# Side-chain requirements of a minibinder against a bacterial tRNA methyltransferase

The target is a putative bacterial tRNA (cytidine(34)-2'-O)-methyltransferase. Its binding site comprises an exposed β-strand edge, flanking hydrophobic patches and a rim of charged loops and helices.

Target sequence: MALHVALVEPQIPPNTGNIARLCAATGTPLHLVEPLGFSLDAPEVKRAGLDYWDAVDLWMHRDWHAFRDVVSRDRCLYFSAHAERSFWTAPYHDRAVLVFGNESDGLPDRIREKHADRLYRIPMLDTVRSLNLATAVGIVLYEALRQQGWGDGPPPHR

Starting binder, 63 residues: SSDAFAREFVARILELAPKLRFYLVSDDGSDLEPLNPAITPAEVEEPRREHRDLLENRDPDRD

Predicted starting complex, target first:
Amino acid sequence: MALHVALVEPQIPPNTGNIARLCAATGTPLHLVEPLGFSLDAPEVKRAGLDYWDAVDLWMHRDWHAFRDVVSRDRCLYFSAHAERSFWTAPYHDRAVLVFGNESDGLPDRIREKHADRLYRIPMLDTVRSLNLATAVGIVLYEALRQQGWGDGPPPHR
Amino acid sequence: SSDAFAREFVARILELAPKLRFYLVSDDGSDLEPLNPAITPAEVEEPRREHRDLLENRDPDRD
């Protein structure tokens, strides 16, 4: 089974496109939790870097509750600049779902508060408040892959 | 209905990425619907397996 990435209410199409490219390169299913900040008529959809989207498995969820109806708490690891624990310490082993908030508001307060015991941050200097979403996903995903034993590609199963 | 955005979004994307493997998860999480009509039953076997694995440990007390 693979690691999964989930984006809660993503707002900026180029970030989602860059994350889809990353997920395609690593065989990582990508979950989108509505509402998306994308206008269907906006040129931003075309500019989202769609060249890589046909190589990724994209899962669409109606809202957070629909996502949690299929993805158990034990699988979810949450990433927020406001977390106290370092992302280095997260249990990235087998079948983890890496959950990220959106560019404007991060993770909704209810999610952060309920899941504080599974909330982690990327350490950074206090000169910035947060990283770009696609940058954060890339950093966390590859630490998770490293802990799963990726070398030059996915480790063998069975 | 409630999944109208997802279906319109996918229709727009399929013009640019015609092999897109896009899946709509039902409101209760129990069903995985491929939205690209070109995806064959053999091609959905791994996503179906991943979906079953997710459901194995689903939490009855959700947010």

The binder's first strand pairs with target L58 and M60. Its first helix covers the patch around target L40, and its second lies against target W59 and V70. All structures are predicted, and each effect reflects a computed assessment of the interface rather than a measurement. Each candidate derives from, and is compared with, the parent, meaning the best design so far. Residues belong to the binder unless assigned to the target.

## 1. Y23->K

Y23->K is predicted to destabilize the complex severely. In the first strand, tyrosine rests against target D57 while its backbone hydrogen-bonds to target L58 and M60. The lysine candidate cannot be placed reliably, suggesting that the ring supports this pairing.

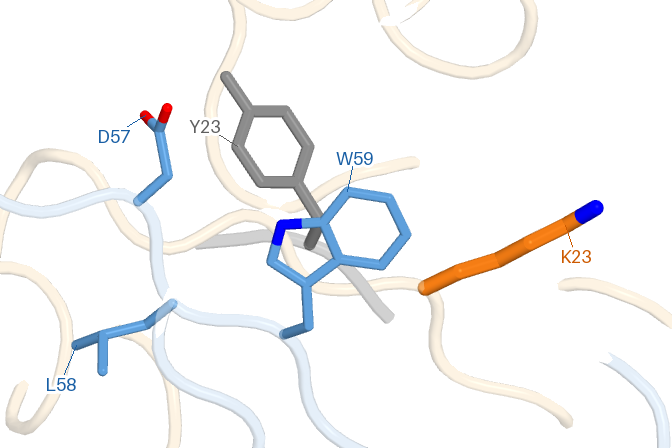
Y23->K overlaid on the parent's pose near target D57, L58 and W59, with the old side chain gray, the new orange and target residues blue. Each close-up shows one of several predicted models, with close polar atoms joined by dashes; the discussion ignores those that don't recur across predictions.

## 2. L55->R

L55->R is computed to be favorable and gives the new parent. Both side chains touch target V70 from the end of the second helix, and V25 now meets that residue too. Arginine may suit this boundary because it combines a nonpolar stem with a readily solvated tip.

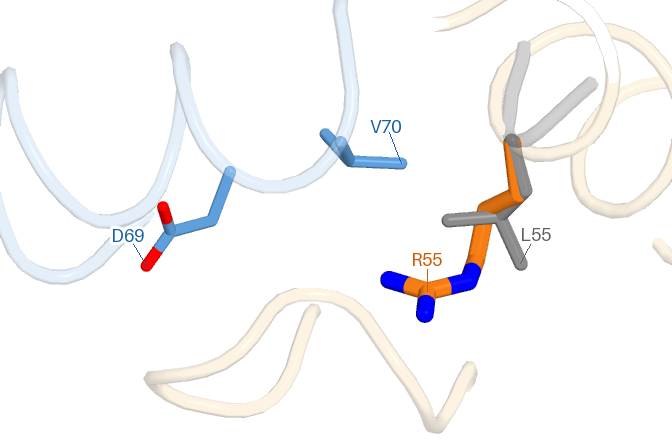
L55->R beside target D69 and V70.

## 3. D53->V

D53->V, in the second helix, is expected to reduce affinity and is set aside. Aspartate touches target M1 and forms salt bridges with target R75 and R95. Valine offers a backbone hydrogen bond to the first arginine and packing against the second, apparently too little compensation in this parent.

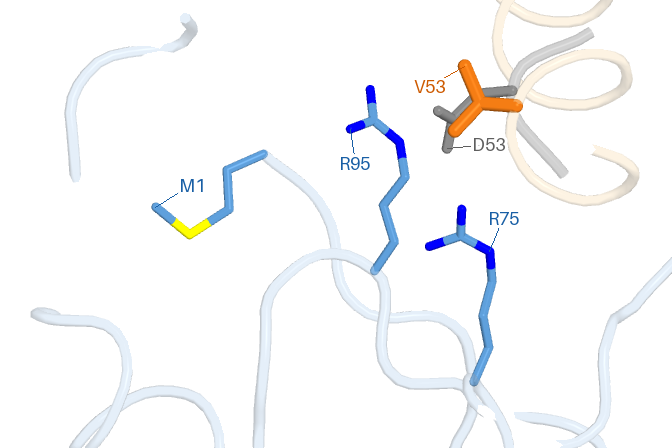
D53->V with target M1, R75 and R95.

## 4. R62->M

A large loss of affinity is predicted for R62->M. The arginine, in the C-terminal loop, lies against target R68 and D69 and forms a salt bridge with the latter. Methionine finds no lasting partner, so the tail probably loses an anchor.

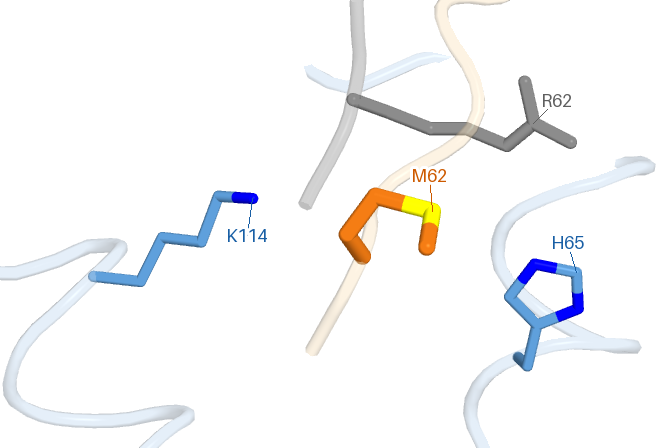
R62->M, with the parent overlaid on the candidate's pose, near target H65 and K114.

## 5. F22->A

F22->A is predicted to stabilize the complex greatly and is carried forward. From the first strand, phenylalanine touches target W53, L58 and M60, of which alanine keeps only L58. The first helix also exchanges contacts: F9 gains target L32 and R12 gains a salt bridge to target D41, while I13 leaves target V45 and L50. Removing the ring may let helix and strand settle better.

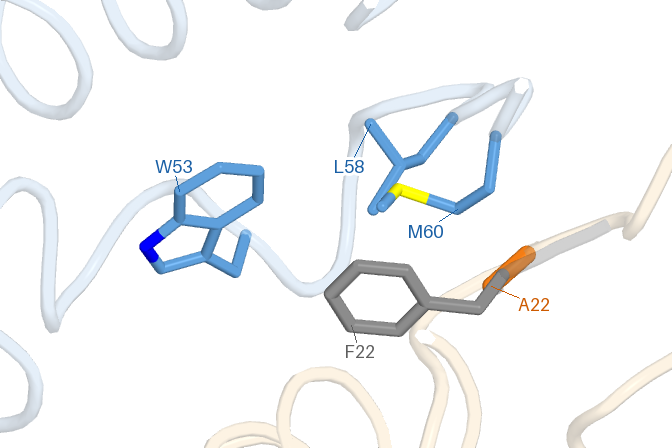
F22->A facing target W53, L58 and M60.

## 6. F5->R

F5->R, in the first helix, is computed to be unfavorable. Packing against target E34, L36 and L40 gives way to a salt bridge with that glutamate, and R12 loses its hold on target L40. The charge pair seems a poor replacement for covering the leucines.

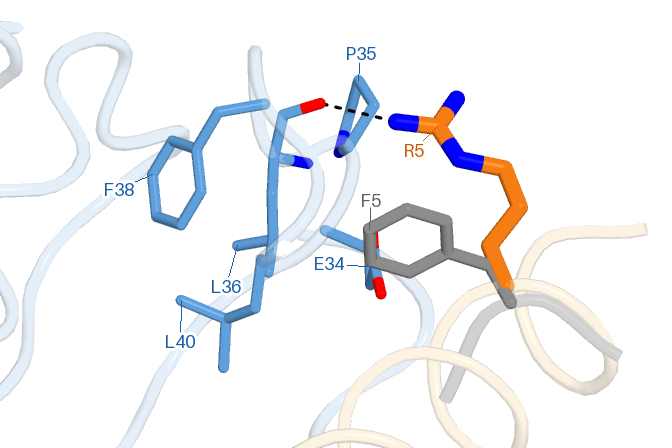
F5->R among target E34, L36, F38 and L40.

## 7. A17->M

Predicted affinity is essentially unchanged by A17->M, so the parent stays. Alanine, in the loop after the first helix, already touches target W53 and D54. Methionine adds target L50 and D51, but R21 loses a backbone hydrogen bond to target V56, which may offset the gain.

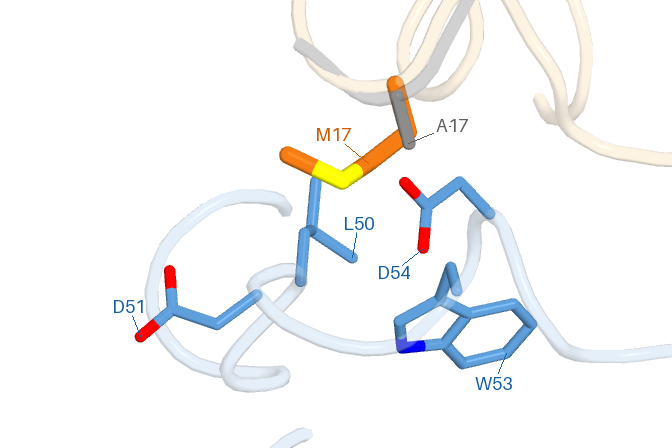
A17->M near target L50, D51, W53 and D54.

## 8. G29->M

G29->M is expected to reduce affinity sharply. The loop glycine only grazes target A66, D69 and V70, and methionine leaves the binding mode uncertain. Either space is too limited or the turn needs glycine's backbone freedom; the contacts cannot settle the cause.

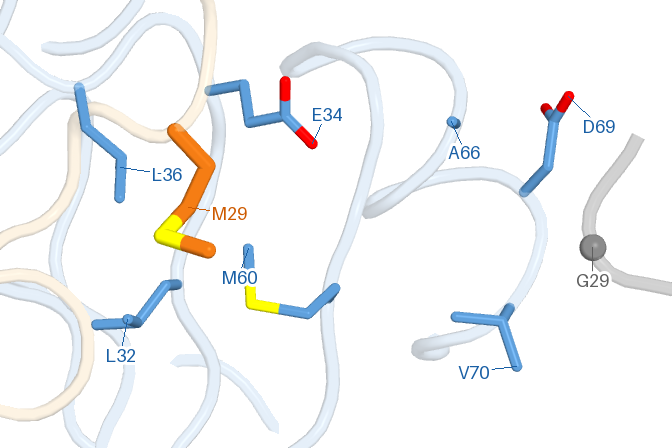
G29->M overlaid on the parent's pose, with target residues including A66, D69 and V70.

## 9. S2->D

S2->D is computed to be neutral and is not retained. Near the N-terminus, serine brushes target R62, whereas aspartate engages it through a salt bridge and a backbone hydrogen bond. Such an exposed pair may gain little over contact with water.

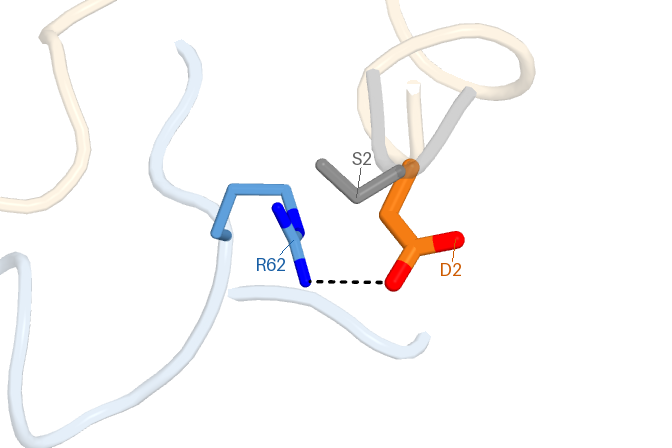
S2->D beside target R62.

## 10. D27->A/D53->V

Together, D27->A/D53->V are expected to enhance affinity, and this candidate becomes the parent. Just past the first strand, A27 still touches target R62 without the former salt bridge. V53 likewise gives up charge pairing with target R75 and R95 while staying in contact, and E50 now pairs with target R95. D53->V alone is computed to be unfavorable in an earlier parent, but D27->A is never tested separately, so the benefit cannot be assigned to either.

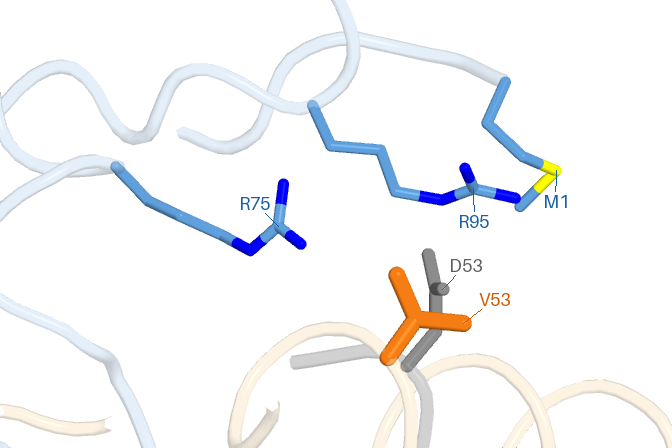
D53->V, one of the paired mutations, with target M1, R75 and R95.

## 11. L16->F

L16->F leaves predicted stability about the same and is not adopted. At the end of the first helix, leucine touches target D51, while phenylalanine reaches target K46 and L50. Because I13 loses target L50, packing appears merely redistributed.

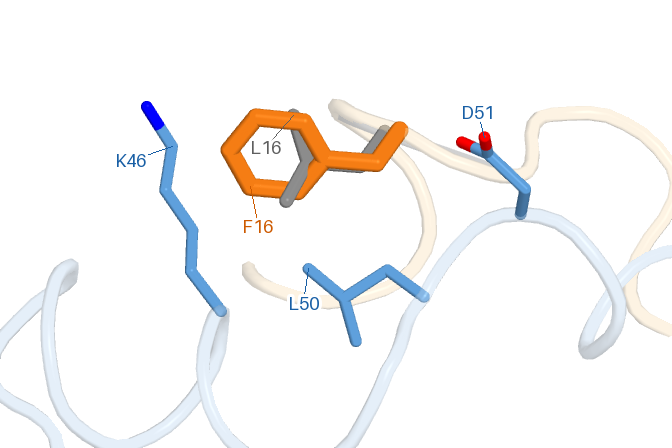
L16->F near target K46, L50 and D51.

## 12. E56->V

E56->V is computed to be strongly unfavorable. This loop glutamate only skims target S72 and R75, and valine only the serine. Nearby, however, V53 loses target R75 and R95, and R55 loses its hydrogen bond to target D69. A β-branched residue may distort the exit from the second helix.

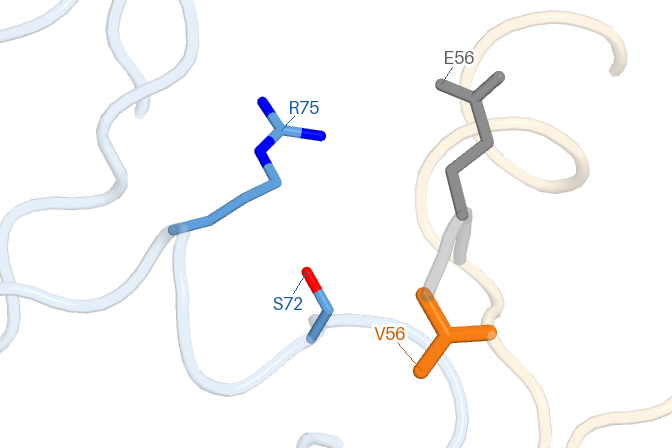
E56->V beside target S72 and R75.

## 13. L54->K

Marked destabilization is predicted for L54->K. From the second helix, leucine nestles against target H4 and W59 and shares a backbone hydrogen bond with target S72. Lysine keeps no stable contact, and E50 stops packing against target H4, plausibly because burying a charge here is costly.

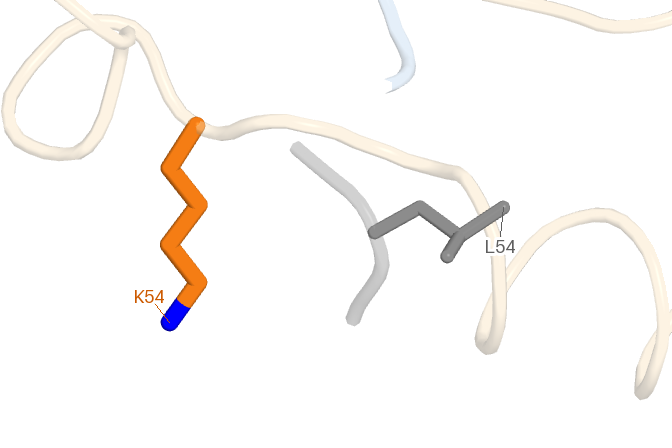
L54->K, with the parent overlaid on the candidate's pose and no target residue close enough to draw.

## 14. D61->E

D61->E has no appreciable effect on expected affinity, and the parent is kept. The tail aspartate has no consistent partner, and the longer glutamate scarcely reaches target R68, as befits a peripheral position.

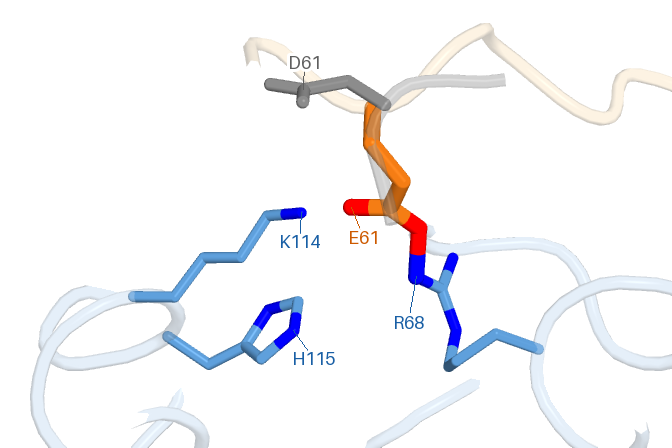
D61->E with target R68, K114 and H115.

## 15. F9->S

F9->S is predicted to destabilize the complex. From the first helix, phenylalanine spans target L32, L36, F38, L40 and M60. Serine retains only target L40, probably leaving the hydrophobic patch underfilled, and F5 and E8 also lose contact with that leucine.

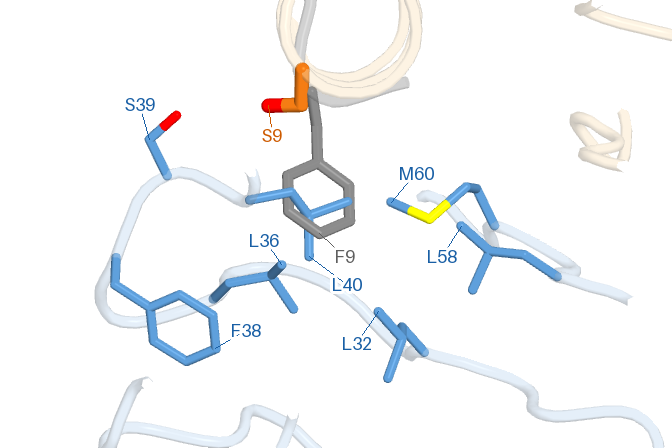
F9->S amid target L32, L36, F38, L40 and M60.

## 16. S1->D

S1->D makes little difference to computed stability and is not kept. The terminal serine lightly touches target E34 and R62, and aspartate holds neither, suggesting that this position contributes little.

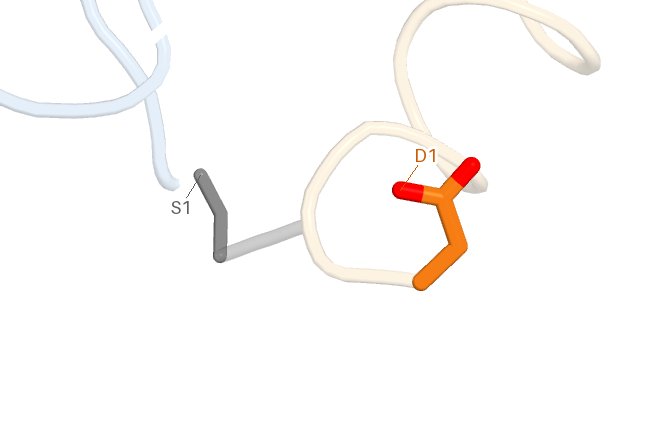
S1->D, with the parent overlaid on the candidate's pose and no target residue near enough to draw.

## The resulting design and its interface

The best design carries F22->A/D27->A/D53->V/L55->R and is predicted to form a much more stable complex than the starting binder.

Final sequence: SSDAFAREFVARILELAPKLRAYLVSADGSDLEPLNPAITPAEVEEPRREHRVLRENRDPDRD

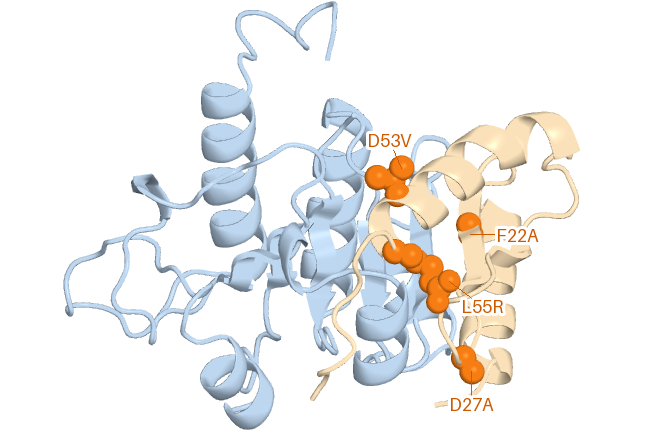
The final complex, with the target pale blue, the binder pale orange and side chains that differ from the start as orange spheres.

The predictions favor a strand, R21 to V25, paired along target V56 to M60, with tyrosine at 23 and a small side chain at 22. On one flank, they favor aromatic F5 and F9 over target L36 and L40. On the other, they favor hydrophobic L54 against target H4 and W59, and arginine at 55 beside target D69 and V70. In the loops they favor keeping G29, E56 and R62, although none is a firm contact in the final model.

They argue against the polar replacements tested at 5, 9, 23 and 54, and show no benefit from extra bulk at 16 or 17 or acidic substitutions near the termini. Alanine at 27 and valine at 53 are supported only as a pair. Overall, the modelled site rewards strand pairing and well-fitted hydrophobic packing more consistently than additional salt bridges.